Mutating a minibinder against a hemerythrin-like protein

The target is a hemerythrin-like domain-containing protein from an Alphaproteobacteria bacterium.

Target sequence: MIDAEHAELVNILNDMTEGYRSKDIGHCKESWQLFCEKLEQHFDSEEKIMASFNYVKEEHNNCHQKILGQTLAVGRDCETLEDWRGCLYQIRDEILSQILRHDLHFAEHLIGIGYNEH

Starting binder sequence: SRPMVKILEELIEDILETIKKQGFYSPTLKEVYDLAKKLKEKIRKNENMSDSEAARIESILKLIMELLKTLE

Computed backbone of the complex, before any changes:
């Protein structure tokens, strides 16, 4: 579920990158709008899953709101292809941050405990 | 398995080198780099990693590499 949501975010970024490479600002904007929608859905899913396991970090949830707000603001201000290039780097960093904080940290934690079977 | 551990170590090394070549232009890249280094050490020490766990980690690492290369 969460892994599928990360893959979806990556696919949208690839779509947006194709729009940029084709010099199609309209495509960039459409992909960005979809990315913001799916990112919000992803954060909602993560927060619910973490809460269901009694694993709630207030700083983590606040970080989600900040990241979503910054992503919305950045795309709203993009007018030129160069603006969209900068936006793509920010979106990639958001996806990396999500993979880092949820998938990679979780994997590192499991291995560090002697893996989880005992 | 031992072959999966080697595959993971090589993929992590590729990620670390890719980040070094791009430079640490954001705090996120530094965090990814540092955690990937930690993960590499722990993978080497894990004698009991199942093929299922290794495949999941490989999938995550491949996604990270794809992201690092998207804007190149």
């Amino acid at each position: 579920m969460i892994d599928a949501e990360h893959a979806e975010l990556v696919n949208i970024l690839n779509d947006m990158t194709e729009g940029y490479r084709s010099k199609d600002i309209g495509h960039c904007k459409e992909s960005w709008q979809l990315f913001c929608e799916k990112l919000e859905q992803h954060f909602d899913s993560e927060e619910k899953i973490m809460a269901s396991f009694n694993y709630v970090k207030e700083e983590h949830n606040n970080c989600h709101q900040k990241i979503l707000g910054q992503t919305l603001a950045v795309g709203r201000d993009c007018e030129t292809l160069e603006d969209w290039r900068g936006c793509l780097y920010q979106i990639r960093d958001e996806i990396l941050s999500q993979i880092l904080r949820h998938d990679l940290h979780f994997a590192e934690h499991l291995i560090g405990i002697g893996y989880n079977e005992h | 398995s031992r072959p999966m551990v080697k595959i993971l170590e090589e993929l992590i090394e590729d990620i670390l080198e890719t980040i070094k070549k791009q430079g640490f232009y954001s705090p996120t890249l530094k965090e990814v780099y540092d955690l990937a280094k930690k993960l590499k050490e722990k993978i080497r020490k894990n004698e009991n990693m199942s093929d299922s766990e290794a495949a999941r980690i490989e999938s995550i690492l491949k996604l990270i590499m794809e992201l690092l290369k998207t804007l190149e």

Every structure and outcome here comes from computation, and none reflects a measured affinity.

1. Q: In the starting binder, the initial reference, Lys38 rests against target Glu108. What does mutating lysine 38 to phenylalanine do to predicted affinity?

A: It raises it, and this mutant becomes the reference. Phe38 also lies against target Glu108, while binder Lys42 loses its packing there. These contacts do not explain the gain.

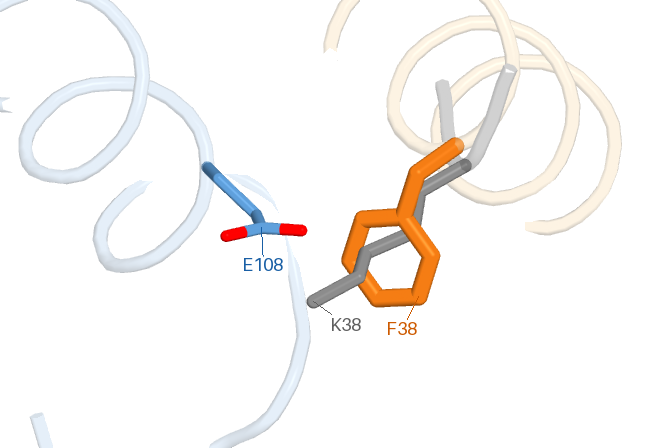
Lysine 38 to phenylalanine beside target Glu108, with the old side chain gray, the new one orange and the target blue. These views use one predicted model apiece and draw its polar contacts as dashes; the text goes by what most predictions agree on, which may be fewer bonds.

2. Q: Binder Glu31 has no stable partner, Glu53 touches target Leu110, and binder Leu71 meets target Thr17, Leu88, Tyr89 and Arg92. Up, down or flat: where does predicted binding go with glutamate 31 to aspartate, glutamate 53 to aspartate and leucine 71 to phenylalanine?

A: Down, so the reference stays. The aspartates only graze target Leu100 and Leu110, and Phe71 loses target Thr17. Shorter reach or an ill-fitting ring could be responsible.

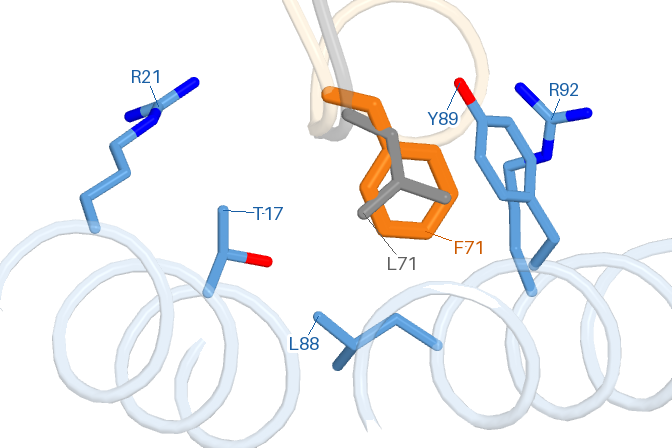
Leucine 71 to phenylalanine near target Thr17, Leu88, Tyr89 and Arg92.

3. Q: Binder Val32 and Leu35 together cover target Leu100, Leu104 and His105. Binder Glu66 touches target Val10, and Thr70 hydrogen-bonds to target Asn14 and Arg21. True or false: valine 32 to methionine, leucine 35 to serine, glutamate 66 to tryptophan and threonine 70 to tyrosine strengthen predicted binding.

A: False; it gets far weaker, and the binder cannot be placed reliably. Serine may give up hydrophobic packing while the large rings crowd the interface.

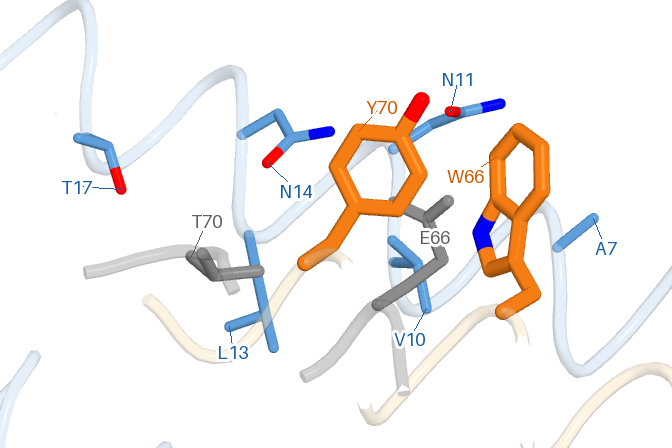
Threonine 70 to tyrosine and glutamate 66 to tryptophan near target Val10, Leu13 and Asn14.

4. Q: Binder Glu47 makes no lasting contact, Ile64 touches target Ile99, and Leu68 grazes target Arg92 and Leu96. What do glutamate 47 to proline, isoleucine 64 to valine and leucine 68 to valine do to modelled affinity?

A: Nothing meaningful, and the reference stands. The binder sits differently, with none of the new residues steadily engaging the target, so the lost contacts seem dispensable at this stage.

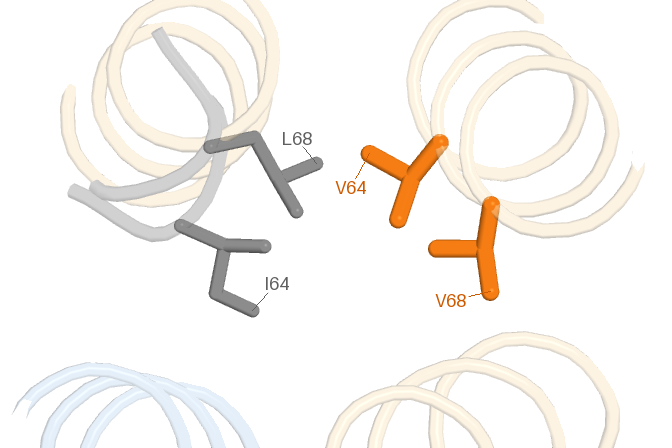
Isoleucine 64 to valine and leucine 68 to valine, with the old binder overlaid on the new pose and no target residue close enough to draw.

5. Q: Binder Phe38 touches target Glu108, Leu67 meets target Arg92, Ile95 and Leu96, and binder Leu68 skims that patch. The binder's Glu72 backbone hydrogen-bonds to target Arg21. Up, down or flat: how does predicted binding respond to phenylalanine 38 to leucine, leucine 67 to valine, leucine 68 to glutamate and glutamate 72 to threonine?

A: Sharply down, with no trustworthy pose. Shortening one leucine and putting a charge next to it may spoil the fit against a largely nonpolar patch.

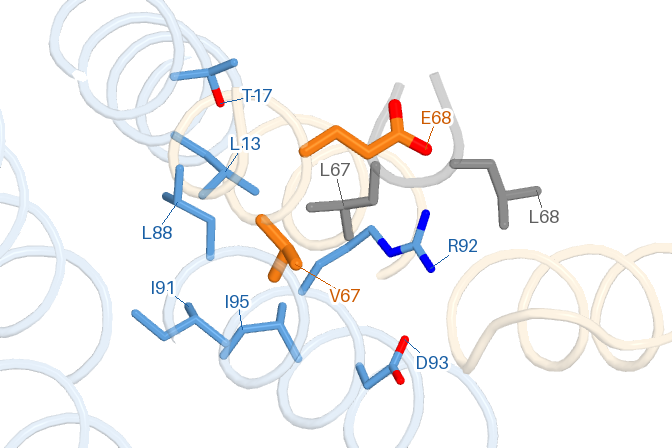
Leucine 67 to valine and leucine 68 to glutamate, overlaid on the earlier pose near target Leu13, Arg92 and Ile95.

6. Q: Binder Thr28 touches target Leu96 and Ser97, while binder Leu39, Ile60 and Ile64 together cover target Ile99, Asp103 and Leu104. True or false: threonine 28 to histidine, leucine 39 to methionine, isoleucine 60 to phenylalanine and isoleucine 64 to phenylalanine strengthen computed binding.

A: False; it weakens greatly, leaving the binder's placement uncertain. Two rings one helical turn apart may be too bulky here.

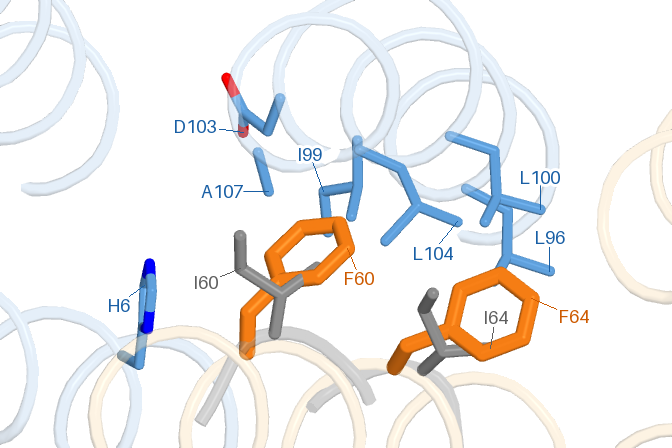
Isoleucines 60 and 64 to phenylalanine, overlaid on the earlier pose near target Ile99, Asp103 and Leu104.

7. Q: Binder Ser52 has no stable partner, and Arg56 grazes target Phe106. Binder Leu63 meets target His6, Val10 and Ile99, and the binder's Glu72 backbone bonds to target Arg21. What do serine 52 to arginine, arginine 56 to methionine, leucine 63 to asparagine and glutamate 72 to glutamine do to predicted affinity?

A: They raise it greatly, making this mutant the reference. In a shifted pose, Met56 nestles among target Ile49, Phe53, Phe106 and Leu110. Binder Arg52 hydrogen-bonds to target Ser52 and leans on target Phe53. Asn63 meets target Asp3 and His6, while binder Gln72 lacks a steady partner. Replacing a charge with a flexible nonpolar chain probably suits that hydrophobic cluster, though this mutant isolates no single mutation.

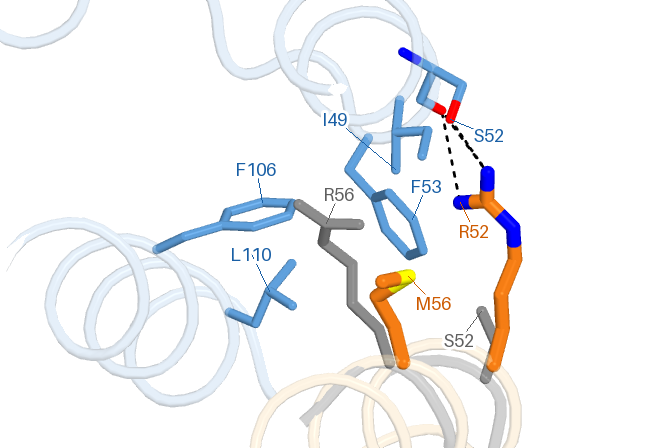
Arginine 56 to methionine and serine 52 to arginine near target Ile49, Ser52, Phe53, Phe106 and Leu110, with the old binder overlaid on the new pose.

8. Q: Binder Ala36 grazes target Leu104, Leu39 meets target Leu104, Glu108 and Ile111, and binder Leu71 touches target Leu96. Up, down or flat: where do alanine 36 to glutamine, leucine 39 to isoleucine and leucine 71 to asparagine send predicted binding?

A: Far down, and no dependable pose emerges. Polar amides facing the target's leucines are a plausible cause.

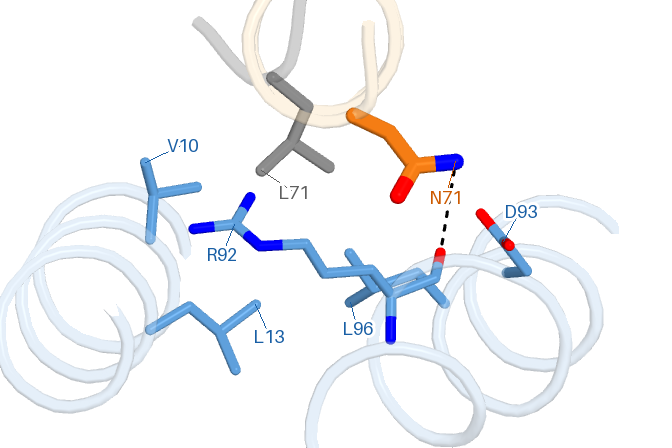
Leucine 71 to asparagine near target Arg92, Asp93 and Leu96.

9. Q: Binder Thr70 now rests on target Val10. True or false: threonine 70 to valine strengthens predicted binding.

A: False; it is essentially unchanged, and threonine stays. Val70 touches target Val10, Leu13 and Leu96, and its backbone hydrogen-bonds to target Arg92. The two similarly sized side chains apparently serve about equally well, despite the added contacts.

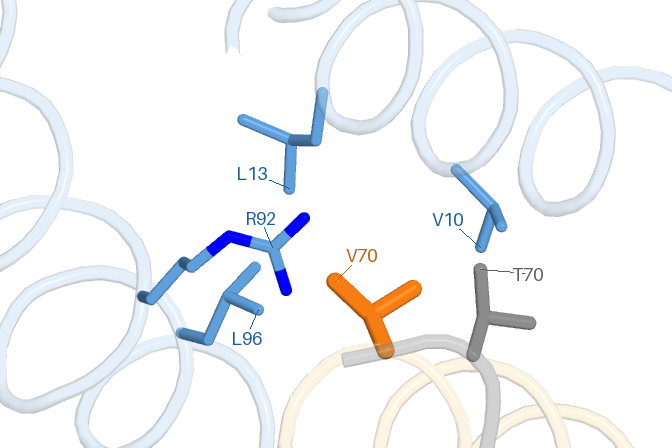
Threonine 70 to valine near target Val10, Leu13, Arg92 and Leu96, with the old binder overlaid on the new pose.

10. Q: Binder Tyr25 touches target Asp93, and Asn46 bonds to the target's Ile111 backbone. Binder Arg52 holds target Ser52 and Phe53, and binder Ile64 meets target Leu100, Asp103 and Leu104. What do tyrosine 25 to tryptophan, asparagine 46 to phenylalanine, arginine 52 to histidine and isoleucine 64 to proline do to expected affinity?

A: They lower it greatly, and the pose becomes unreliable. Proline may distort the binder's third helix, and phenylalanine cannot supply asparagine's side-chain hydrogen bonds.

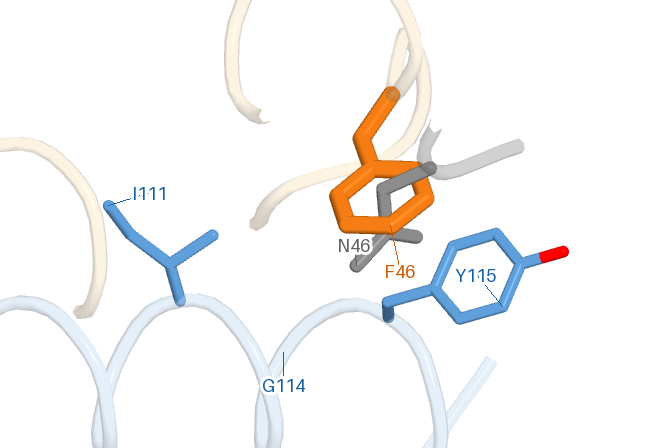
Asparagine 46 to phenylalanine near target Ile111, Gly114 and Tyr115.

11. Q: Binder Leu8 makes no lasting target contact, Phe38 now only grazes target Glu108, and Thr70 touches target Val10. Up, down or flat: how do leucine 8 to isoleucine, phenylalanine 38 to lysine and threonine 70 to valine affect predicted binding?

A: Flat, so the reference stays. Lys38 forms a salt bridge with target Glu108, the Val70 backbone bonds to target Arg92, and binder Glu53 reaches target Phe53. The cost of stripping water from charged groups may offset these gains.

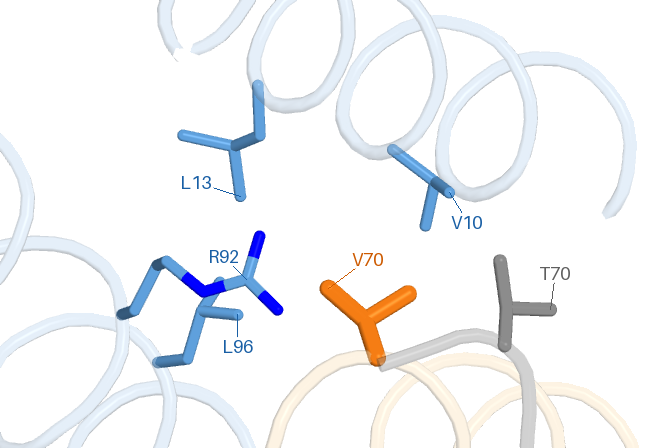
Threonine 70 to valine beside target Val10, Leu13, Arg92 and Leu96.

12. Q: Binder Ile43 touches target Ile111, and Ile60 meets target Asp103, Phe106 and Ala107. Binder Asn63 lies on target Asp3 and His6, and binder Leu67 on target Leu100. True or false: isoleucine 43 to valine, isoleucine 60 to leucine, asparagine 63 to proline and leucine 67 to isoleucine strengthen modelled binding.

A: False; it gets weaker. Pro63 keeps the same partners and Ile67 adds target His6, Val10 and Leu96, but the pose shifts, binder Val43 and Leu60 make only glancing contact, and hydrogen bonds elsewhere disappear. Looser packing or helix strain from proline could explain it.

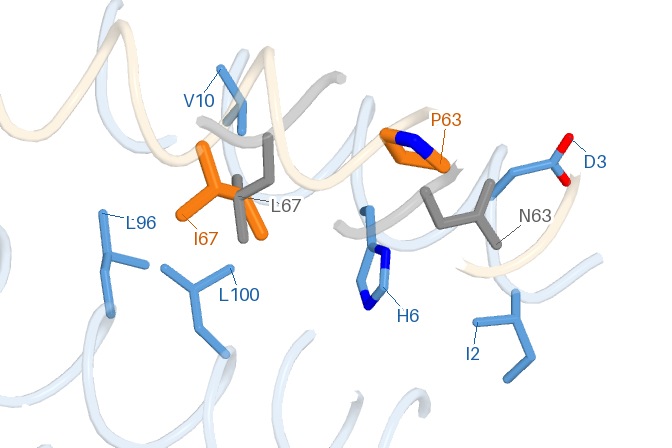
Leucine 67 to isoleucine and asparagine 63 to proline near target Asp3, His6, Val10 and Leu100.

13. Q: Binder Ser26 hydrogen-bonds to target Glu94, Glu53 touches target Ile113, Leu71 touches target Leu96, and Ile60 meets target Asp103, Phe106 and Ala107. What do serine 26 to histidine, glutamate 53 to lysine, isoleucine 60 to serine and leucine 71 to tyrosine do to predicted affinity?

A: They lower it greatly, although each new residue hydrogen-bonds to the target backbone: His26 at Asp93, Lys53 at Leu110, Ser60 at Asp103, and Tyr71 at Arg92 and Ser97. Such bonds may not repay the loss of isoleucine's nonpolar bulk.

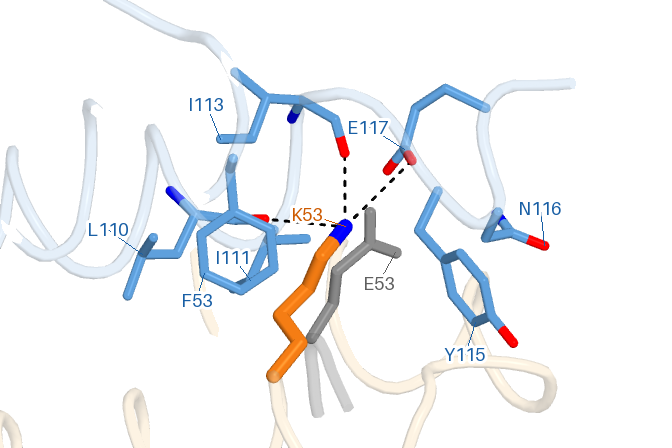
Glutamate 53 to lysine near target Phe53, Leu110 and Ile113.

14. Q: Binder Leu35 covers target Leu104 and His105, and binder Ile57 covers target Leu110 and Ile111. Binder Ile60 sits by target Phe106, and Leu71 by target Leu96. Up, down or flat: where does computed binding go with leucine 35 to valine, isoleucine 57 to glutamate, isoleucine 60 to valine and leucine 71 to serine?

A: Far down. Glu57 disengages, Val60 keeps only target Phe106, Ser71 turns to target Arg92, and Val35 moves to target Leu100 and Tyr115. Smaller or polar side chains probably cover this hydrophobic face poorly.

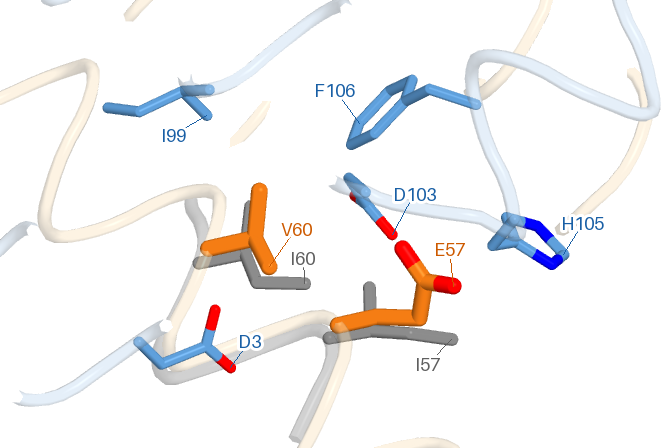
Isoleucine 60 to valine and isoleucine 57 to glutamate near target Asp103 and Phe106, with the old binder overlaid on the new pose.

15. Q: Binder Tyr25 and Leu71 touch target Asp93 and Leu96 respectively, while binder Ala36 and Phe38 graze target Leu104 and Glu108. True or false: tyrosine 25 to arginine, alanine 36 to tyrosine, phenylalanine 38 to valine and leucine 71 to histidine strengthen predicted binding.

A: False; it falls steeply, with no reliable placement. Tyrosine may not fit in alanine's space, and histidine may be too polar to replace leucine.

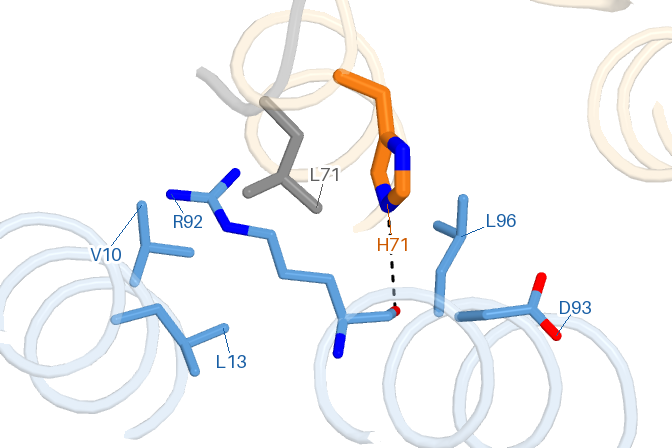
Leucine 71 to histidine near target Arg92, Asp93 and Leu96.

16. Q: Binder Leu29 skims target Ser97 and Leu100. Binder Ile43 and Ile57 together cover target Leu110 and Ile111, and binder Ile60 meets target Asp103, Phe106 and Ala107. What do leucine 29 to serine, isoleucine 43 to threonine, isoleucine 57 to phenylalanine and isoleucine 60 to valine do to expected affinity?

A: They lower it greatly. Ser29 loses touch, Thr43 only brushes target Ile111, and Phe57 trades target Leu110 for Ala107, which binder Val60 no longer reaches. Thinner hydrophobic packing is a likely cause.

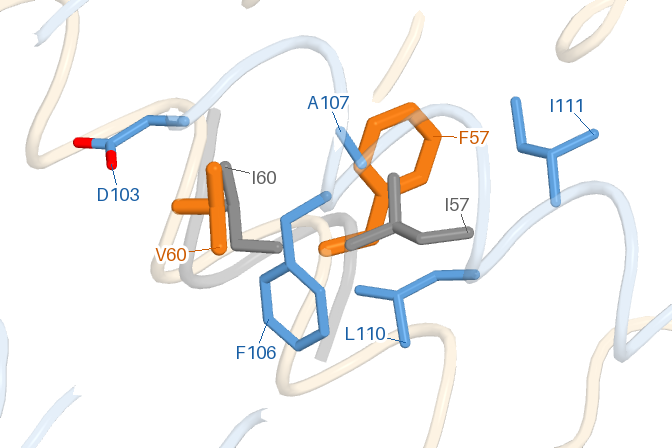
Isoleucine 60 to valine and isoleucine 57 to phenylalanine near target Phe106, Ala107, Leu110 and Ile111.

17. Q: Binder Met56 sits among target Ile49, Phe53, Phe106 and Leu110. Up, down or flat: how does methionine 56 to histidine affect predicted binding?

A: Sharply down. Of those partners, His56 keeps only target Phe53, and binder Arg52 loses its bond to the target backbone. This lone mutation shows that position 56 matters, probably because a rigid polar ring cannot fill the cluster as methionine does.

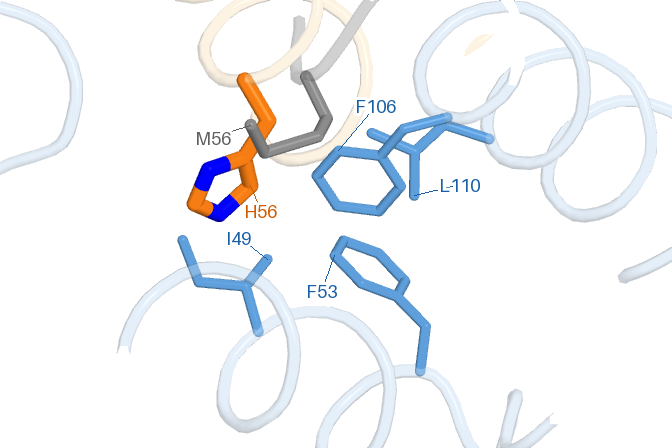
Methionine 56 to histidine among target Ile49, Phe53, Phe106 and Leu110.

18. Q: Binder Gln22 has no stable partner, Phe38 grazes target Glu108, and Thr70 touches target Val10. True or false: glutamine 22 to lysine, phenylalanine 38 to lysine and threonine 70 to valine strengthen predicted binding.

A: True; it improves, and this mutant becomes the reference. Binder Lys38 and Lys42 both form salt bridges with target Glu108, and the Val70 backbone bonds to target Arg92. Charge pairing may help, but mutant 11 shares the mutations at 38 and 70 without gaining, and Lys22 has no steady target contact. The contacts therefore leave the cause unsettled.

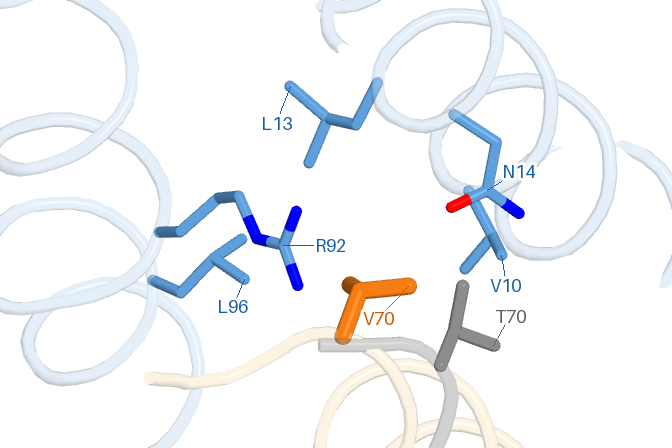
Threonine 70 to valine near target Val10 and Arg92, with the old binder overlaid on the new pose.

19. Q: Binder Lys45 has no lasting partner, and Ile64 meets target Leu100, Asp103 and Leu104. Binder Leu68 touches target Leu100, and Gln72 shares a backbone hydrogen bond with target Arg92. What do lysine 45 to histidine, isoleucine 64 to arginine, leucine 68 to isoleucine and glutamine 72 to tyrosine do to predicted affinity?

A: They lower it greatly. Arg64 gains a salt bridge to target Asp103 and a hydrogen bond to target His6, but loses target Leu104. Ile68 keeps its partner, while Tyr72 loses the backbone bond. Burying a charge beside leucines may cost more than the pairing returns.

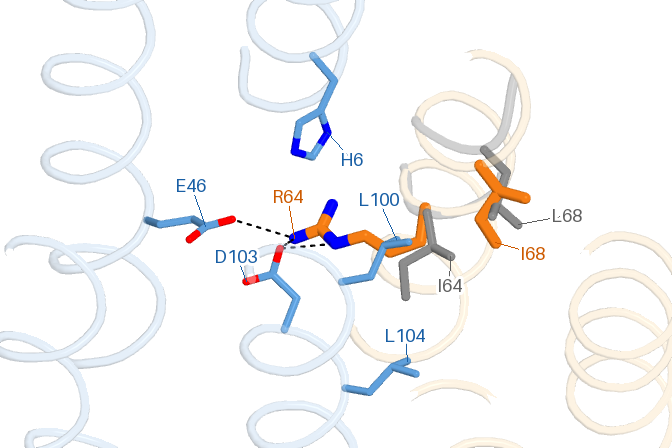
Isoleucine 64 to arginine and leucine 68 to isoleucine near target His6, Leu100, Asp103 and Leu104.

The best design is mutant 18, which has a confidently modelled interface and is predicted to bind far better than the start. It carries glutamine 22 to lysine, serine 52 to arginine, arginine 56 to methionine, leucine 63 to asparagine, threonine 70 to valine and glutamate 72 to glutamine, with lysine restored at 38.

Final sequence: SRPMVKILEELIEDILETIKKKGFYSPTLKEVYDLAKKLKEKIRKNENMSDREAAMIESILKNIMELLKVLQ

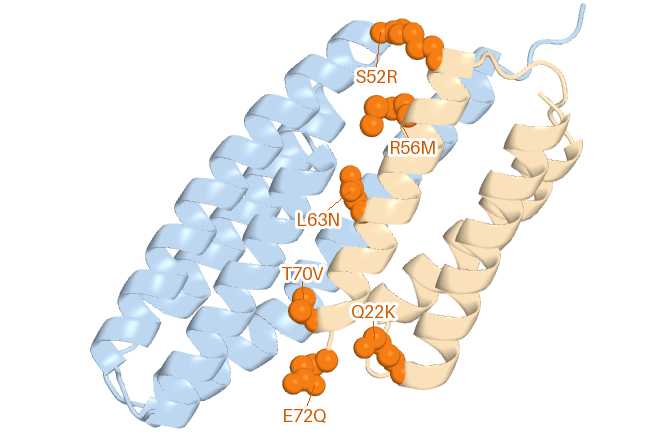
The final complex, with the target pale blue, the binder pale orange and side chains that differ from the start as orange spheres.

Against this target, the predictions favor a binder whose second and third helices present an aliphatic face. The clearest case is flexible, nonpolar Met56 against target Ile49, Phe53, Phe106 and Leu110. Binder Leu35, Leu39, Ile43, Ile57, Ile60, Ile64, Leu67 and Leu71 cover the target helix from Leu96 to Ile111, though the evidence for them comes from combined mutations.

Around that face, the favored design pairs polar side chains: binder Arg52 with target Ser52, binder Asn63 with target Asp3 and His6, binder Glu31 with target Arg101, and binder Lys38 and Lys42 with target Glu108. Binder position 38 also accepts phenylalanine, and position 70 takes threonine or valine.

The predictions disfavor histidine at binder position 56 and, less directly, proline within the third helix, rings or charges at 57 and 64, and every tested replacement of Ile60 or Leu71. They favor keeping close hydrophobic packing over trading it for extra hydrogen bonds.